User: The target is a bacterial GAF domain-containing protein.

Target sequence: MISLSPTSITSRLPLGDFRARCQALCEALRTAHPQYDWIGLYWVDGDHLVLGPWTGDEPTEHTRIPIAQGICGAAVREDQTIIVDDVHSDPRYLSCFVSTRSEIVVPIYADGLVIGEIDIDGKNVKDFDASDQKFLEAIAEFIGREWPGRW

Starting minibinder: DDDDDDDDEEARQIRERYMRAIRRIYRQFKKAKNRKQRRKAIRRMARLIERIRNLYKNHSKYPRISRILFRIALKVLKDMLREDLLEDLLQ

The two are predicted to dock like this:
């Protein structure tokens, strides 16, 4: 399988406003990476993370997540990417989908400030590693540079 | 009433995120190897200060935290500008 570079994905996004480009980005990421089973972008709103664009087989019930809770909250609280090899053995996990076995959460920064995160679920344990982290952190940098200040 | 800001969980989370941003930019500045990198960090701090000003305008719910963050960020920016000037003069 040939990995696509961050630029190869971001340069081909359709023209449009930030919302449209972020939706297309989620879809392009999932198409390019079979192990990315569900992808969503959450935005920081006060003490919550609020779901914006997403793609996957089913919608999540977790459209607003307290920053104090869960793996998504942990990425904000710890100010770093979180890779969970097996969500069922992680006490922070908020059950989103029965089929989810692993997860990666990558903070998005604008001018040093965390404004949101990329949240990706995998169907298998250990679907994500350091190469995914490096790739997705570059995607997060792209999102942060285009961030208009609000969703 | 400004004192209530400190006990609000949302206020604490906002303060922590902005303080981390200030520290991250300052660390970038201190690790800079040339003028271009130092000035990039300076521009990022200036933009962060503008976001702090907008926090005050758009979310007047937390006026004390916004004022404190603004004062801290401005002080750090002044220190960065002073150091950048000194580096240019000492070449």
């Amino acid at each position: 399988m040939i990995s696509l570079s961050p630029t190869s994905i971001t340069s081909r996004l359709p023209l449009g406003d930030f919302r449209a480009r972020c939706q297309a980005l989620c879809e392009a990421l999932r198409t390019a990476h079979p192990q990315y089973d569900w992808i969503g972008l959450y935005w920081v709103d006060g003490d919550h993370l609020v779901l914006g664009p997403w793609t996957g087989d089913e919608p999540t019930e977790h459209t607003r997540i307290p920053i104090a809770q869960g793996i998504c909250g942990a990425a904000v609280r710890e100010d770093q990417t979180i890779i969970v090899d097996d969500v069922h053995s992680d006490p922070r996990y908020l059950s989103c989908f029965v089929s989810t076995r692993s997860e990666i959460v990558v903070p998005i920064y604008a001018d040093g400030l965390v404004i949101g995160e990329i949240d990706i679920d995998g169907k298998n344990v250990k679907d994500f590693d350091a190469s995914d982290q490096k790739f997705l952190e570059a995607i997060a940098e792209f999102i942060g540079r285009e961030w208009p200040g609000r969703w | 009433d400004d004192d209530d800001d400190d006990d609000d969980e949302e206020a604490r989370q906002i303060r922590e995120r902005y303080m981390r941003a200030i520290r991250r930019i300052y660390r970038q500045f201190k690790k800079a190897k040339n003028r271009k990198q130092r000035r990039k960090a300076i521009r990022r701090m200036a933009r962060l200060i503008e976001r702090i000003r907008n926090l005050y305008k758009n979310h007047s719910k937390y006026p004390r935290i916004s004022r404190i963050l603004f004062r801290i960020a401005l002080k750090v920016l002044k220190d960065m500008l002073r150091e950048d000037l000194l580096e240019d003069l000492l070449q």

Model: All structures here, and all gains or losses in binding, are computed rather than measured.

User: What does E10D/R24M do? The binder's Glu10 lies against target Gly46 and the like-charged Asp47, while its Arg24 forms a salt bridge with target Asp79 and contacts Tyr109 and Gly112.

Model: Predicted affinity is far lower, with no reliable bound arrangement, so the start remains the working design. Methionine cannot form arginine's salt bridge, a plausible cost, though either replacement could be responsible.

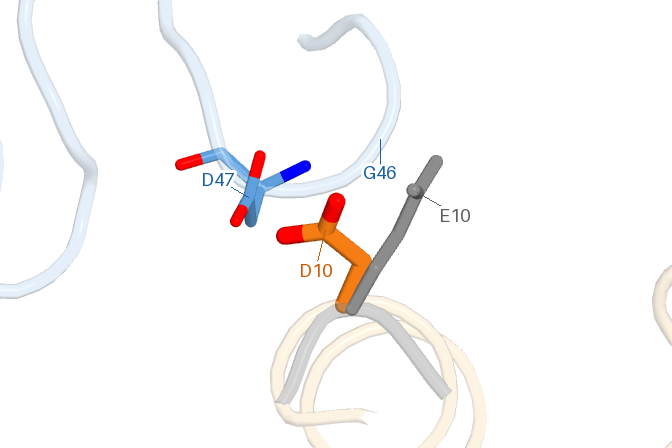
E10D is overlaid on the earlier pose, with the old side chain gray, the new one orange, and target Gly46 and Asp47 blue. Throughout, dashed lines are the polar contacts of just the one model drawn; the text goes by what most predictions agree on, which may be fewer bonds.

User: What about E9L/Q13N/L48F? In the binder, Glu9 has no lasting contact, Gln13 rests on target Ile67, and Leu48 grazes target Asp111 and Leu113.

Model: This design has much lower predicted affinity. Its placement is uncertain, so contacts cannot explain the loss.

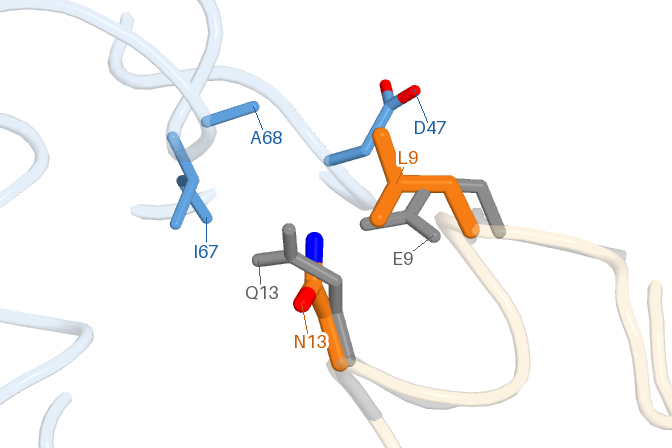
Q13N and E9L appear with target Asp47, Ile67 and Ala68.

User: And E9K/R24N/L48I, replacing the binder's free Glu9, salt-bridging Arg24 and lightly touching Leu48?

Model: Predicted affinity is about unchanged, and the working design stays. The binder shifts: its Asn24 hydrogen-bonds to the backbone of target Arg77 and touches Asp79, while its Ile48 meets target Gly112 and Leu113. These contacts may offset the lost salt bridge.

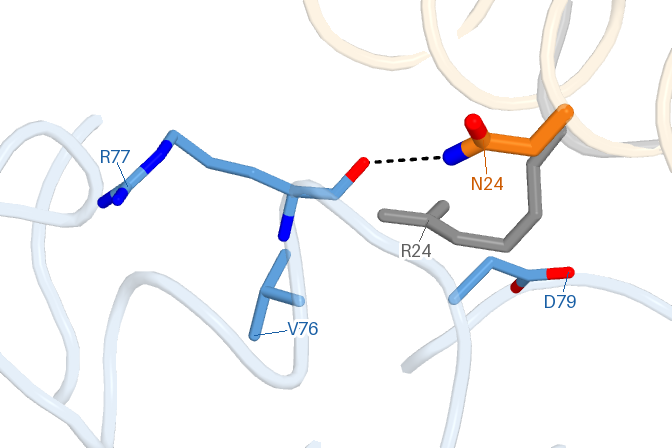
R24N is shown with target Val76, Arg77 and Asp79, the old binder overlaid on the new pose.

User: How does E10F/A21L fare? Binder Glu10 borders target Gly46 and Asp47, and binder Ala21 sits against target Gly112 and Leu113.

Model: Predicted affinity is far lower, and no dependable pose emerges. Leucine may be too large for alanine's place, but its effect cannot be separated from phenylalanine's.

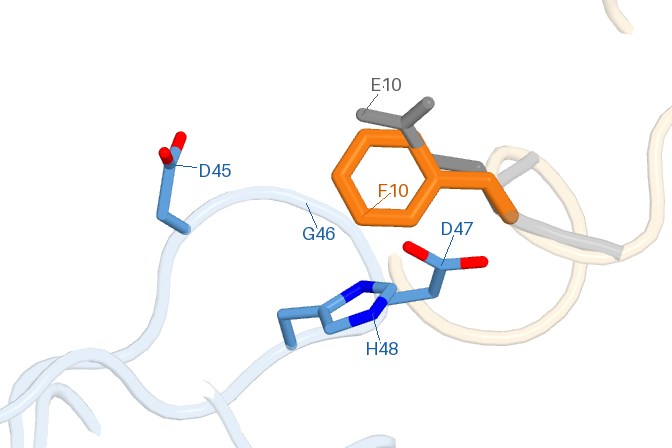
E10F is overlaid on the earlier pose near target Gly46 and Asp47.

User: What happens with Q13I/I14V/R51Y? Binder Gln13 touches target Ile67, binder Ile14 has no steady partner, and binder Arg51 pairs with target Asp111.

Model: Predicted affinity is far higher, and this becomes the working design. Ile13 packs against target Ile67, Ala68 and Arg77, and Val14 against target Asp47. Tyr51 hydrogen-bonds to target Asp111 and lies against Leu113, while binder Arg44 gains a salt bridge to that aspartate. Broader nonpolar packing with Asp111 still paired probably helps, though no single replacement can be credited.

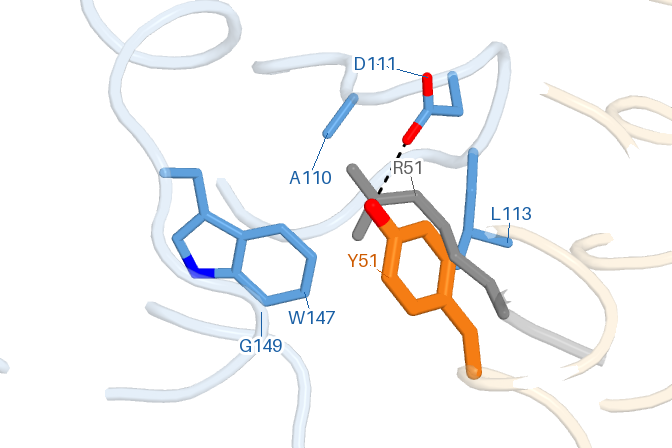
R51Y appears with target Asp111, Leu113 and Trp147.

User: What about R17F/K61N? Binder Arg17 now touches target Val44 and Leu113 and hydrogen-bonds to the Val114 backbone. Lys61, in a binder loop, pairs with target Asp47.

Model: The result is much lower predicted affinity. Phe17 finds target Val44, Ile67, Val76 and Val114 but makes no hydrogen bond, and Asn61 has no stable contact. The added packing apparently cannot repay the lost polar interactions.

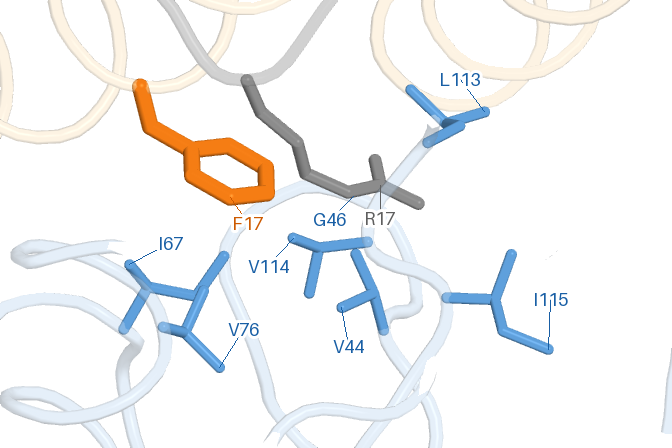
R17F appears with target Val44, Ile67, Val76 and Val114.

User: And R17G/A21K/L48G? The binder's Arg17, Ala21 and Leu48 all contact target Leu113.

Model: Predicted affinity is far lower, without a trustworthy pose. Glycines remove packing and tend to destabilize helices, and lysine may crowd position 21.

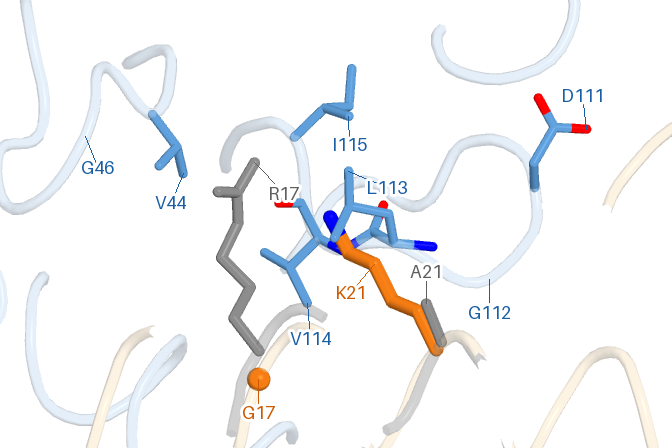
R17G and A21K are overlaid on the earlier pose near target Gly112, Leu113 and Val114.

User: What does E10P/R17K do? Binder Glu10 touches target Asp47, and binder Arg17 reaches target Val44, Leu113 and Val114.

Model: Predicted affinity is lower. Lys17 keeps the backbone bond to target Val114 but packs there instead of on Val44 and Leu113, and Pro10 only brushes the target. Altered packing or proline's strain on the helix could be the cause.

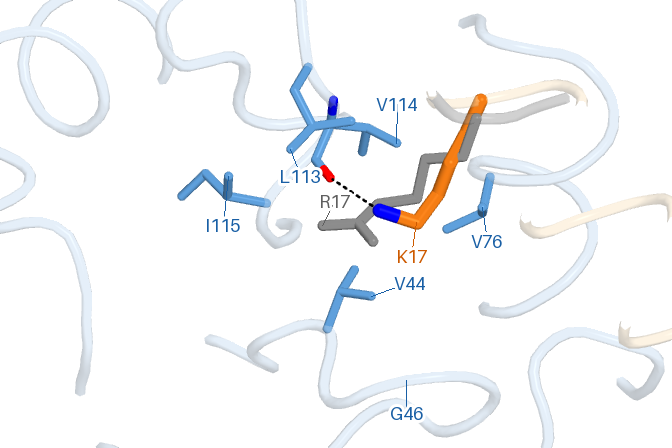
R17K appears with target Val44, Leu113 and Val114.

User: How about R44I/L48E/Y62F? In the binder, Arg44 pairs with target Asp111, Leu48 touches target Leu113, and Tyr62 hydrogen-bonds to target Asp47.

Model: Predicted affinity comes out far lower, and the binder cannot be placed reliably. Removing a positive charge and a hydroxyl, while adding an acid near target Asp111, probably suits this acidic surface poorly.

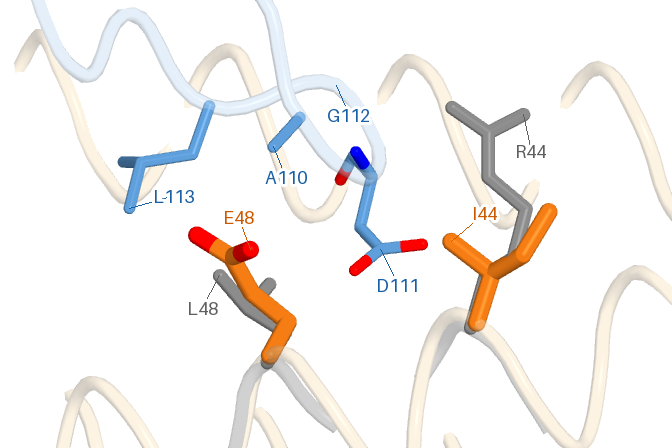
R44I and L48E are overlaid on the earlier pose near target Asp111 and Leu113.

User: And R17E/K61A, where binder Arg17 bonds to target Val114 and binder Lys61 to target Asp47?

Model: This gives much lower predicted affinity and no settled pose. The likely reason is that glutamate cannot donate arginine's hydrogen bond and alanine cannot form a salt bridge.

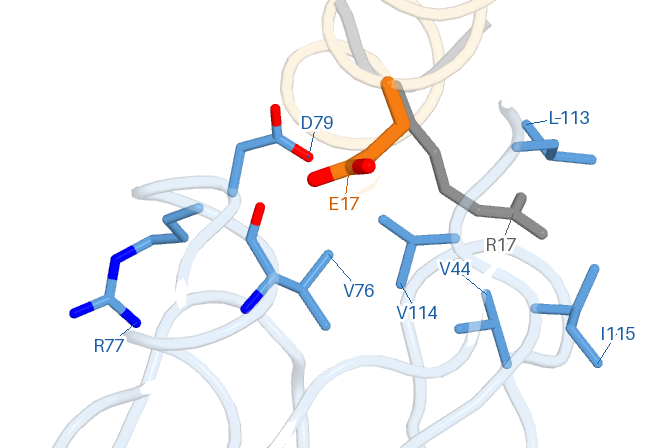
R17E is overlaid on the earlier pose near target Val44, Leu113 and Val114.

User: What comes of Y18R/R44H/L48F? Binder Tyr18 and Leu48 rest on target Leu113, and binder Arg44 pairs with target Asp111.

Model: Again predicted affinity is far lower, with the arrangement uncertain. Disturbed packing around the leucine and histidine's weaker charge may both contribute.

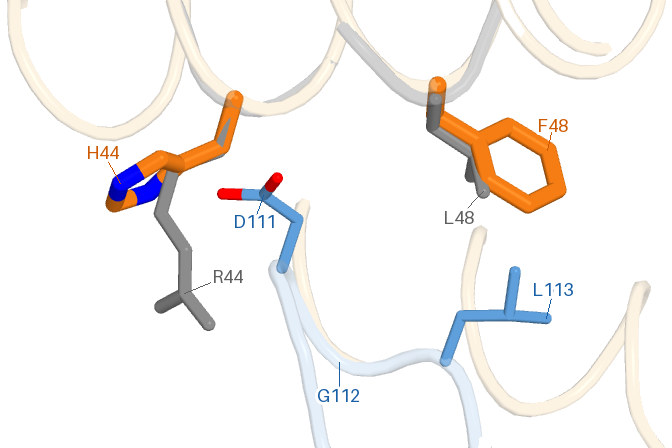
R44H and L48F are overlaid on the earlier pose near target Asp111, Gly112 and Leu113.

User: What about E9P/R20K/R44Y? Binder Glu9 grazes target Ala68, binder Arg20 bonds to the backbone of target Val76 and Arg77, and binder Arg44 pairs with target Asp111.

Model: Predicted affinity is much lower. Lys20 keeps the bond to target Arg77 but not Val76, and Tyr44 touches target Asp111 without a salt bridge. Those losses may matter, as may a proline in the helix.

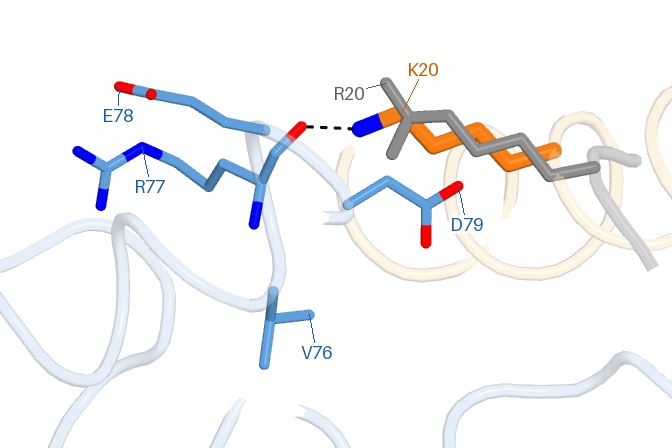
R20K appears with target Val76, Arg77 and Asp79.

User: And E10W/R24Q? Binder Glu10 contacts target Asp47, and binder Arg24 spans target Asp79, Tyr109 and Gly112.

Model: This design's predicted affinity is far lower. The binder shifts, with Trp10 against target Asp47, Ile67, Val76 and Arg77, while its Gln24 has no steady partner and its Ile13 loses its packing. Tryptophan may be taking the surface that Ile13 used.

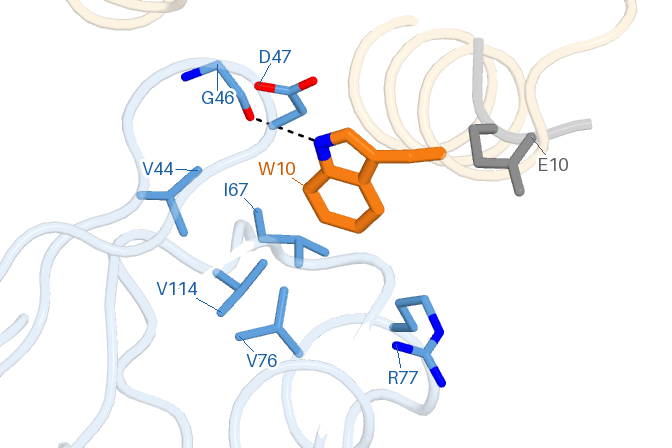
E10W is shown with target Asp47, Ile67, Val76 and Arg77, the old binder overlaid on the new pose.

User: How does R47Y/Y51R/Y62N fare? Binder Arg47 and Tyr51 both bond to target Asp111, and binder Tyr62 to target Asp47.

Model: Predicted affinity is much lower. Tyr47 hardly reaches target Asp111, Arg51 touches only target Leu113, and Asn62 loses contact. Weaker engagement of both aspartates is the likely cause.

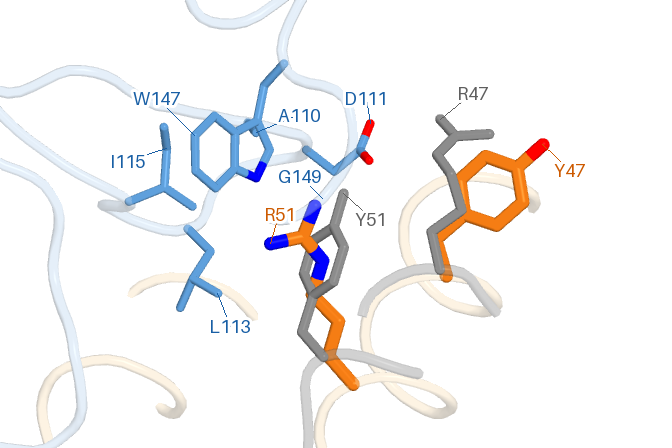
Y51R and R47Y appear with target Asp111 and Leu113.

User: What does E10A/I25V do? Binder Glu10 lies against target Asp47, and binder Ile25 against target Asp111.

Model: Predicted affinity is higher, making this the working design. Both smaller side chains only skim the target, and binder Leu48 moves its contact from target Leu113 to Asp111. Removing an acid near target Asp47 may help, as may alanine's preference for helices, but the contacts do not clearly explain the gain.

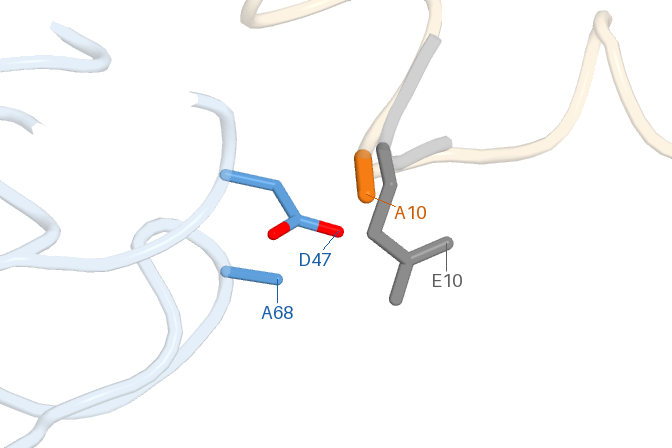
E10A appears with target Asp47 and Ala68.

User: And E9K/R53Q? Binder Glu9 brushes target Ala68 and Arg77, and binder Arg53 has no lasting contact.

Model: Predicted affinity is essentially the same, so the working design stays. Lys9 packs against target Ala68 but nears the like-charged Arg77, effects that may cancel. Gln53 has no steady partner.

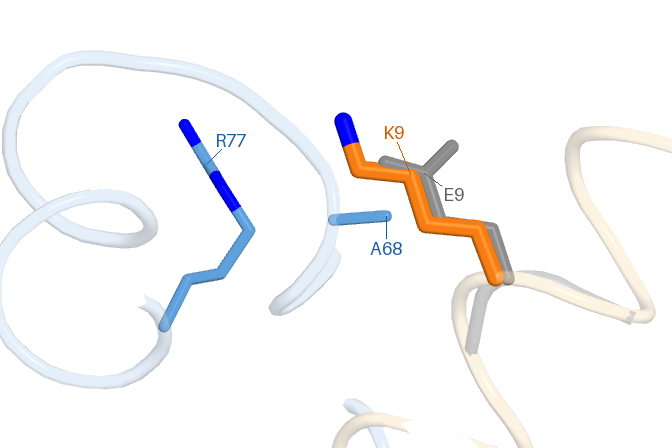
E9K appears with target Ala68 and Arg77.

User: Which design is best overall?

Model: The one carrying E10A/Q13I/I14V/I25V/R51Y, with a confidently modelled interface and far higher predicted affinity than the start.

Its sequence: DDDDDDDDEAARIVRERYMRAIRRVYRQFKKAKNRKQRRKAIRRMARLIEYIRNLYKNHSKYPRISRILFRIALKVLKDMLREDLLEDLLQ

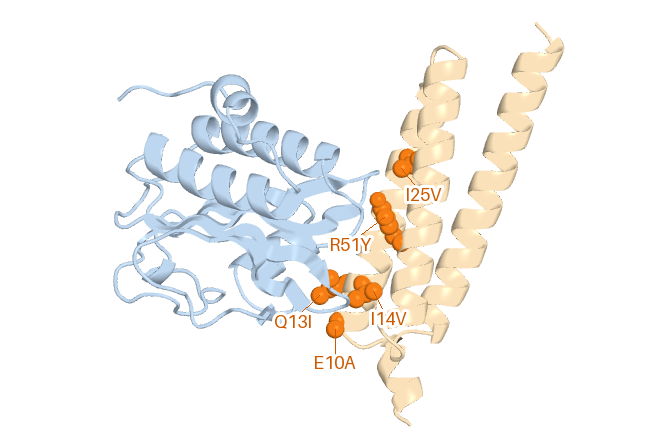
The whole final complex shows the target pale blue, the binder pale orange, and side chains that differ from the start as orange spheres.

User: What does this target want from a binder?

Model: Along one binder helix, the predictions favor nonpolar side chains at 13 and 14, with Ile13 against target Ile67 and Ala68, and Tyr18 and a small Ala21 against target Leu113. Arginines at 17, 20 and 24 hydrogen-bond to the target's backbone, and the last also pairs with target Asp79, although asparagine there is tolerated in one shifted design.

On the next helix, they favor Arg44, Arg47 and Tyr51 around target Asp111, supplying positive charge, a hydrogen bond and packing. In the binder's loop, His59 bonds to target Asp45, and Lys61 and Tyr62 to target Asp47.

They disfavor designs that replace Arg17, strip the aspartates of their partners, put acids at 17 or 48, or add bulk at 10 or 21. Because the replacements all come in groups, these preferences for individual positions remain inferences.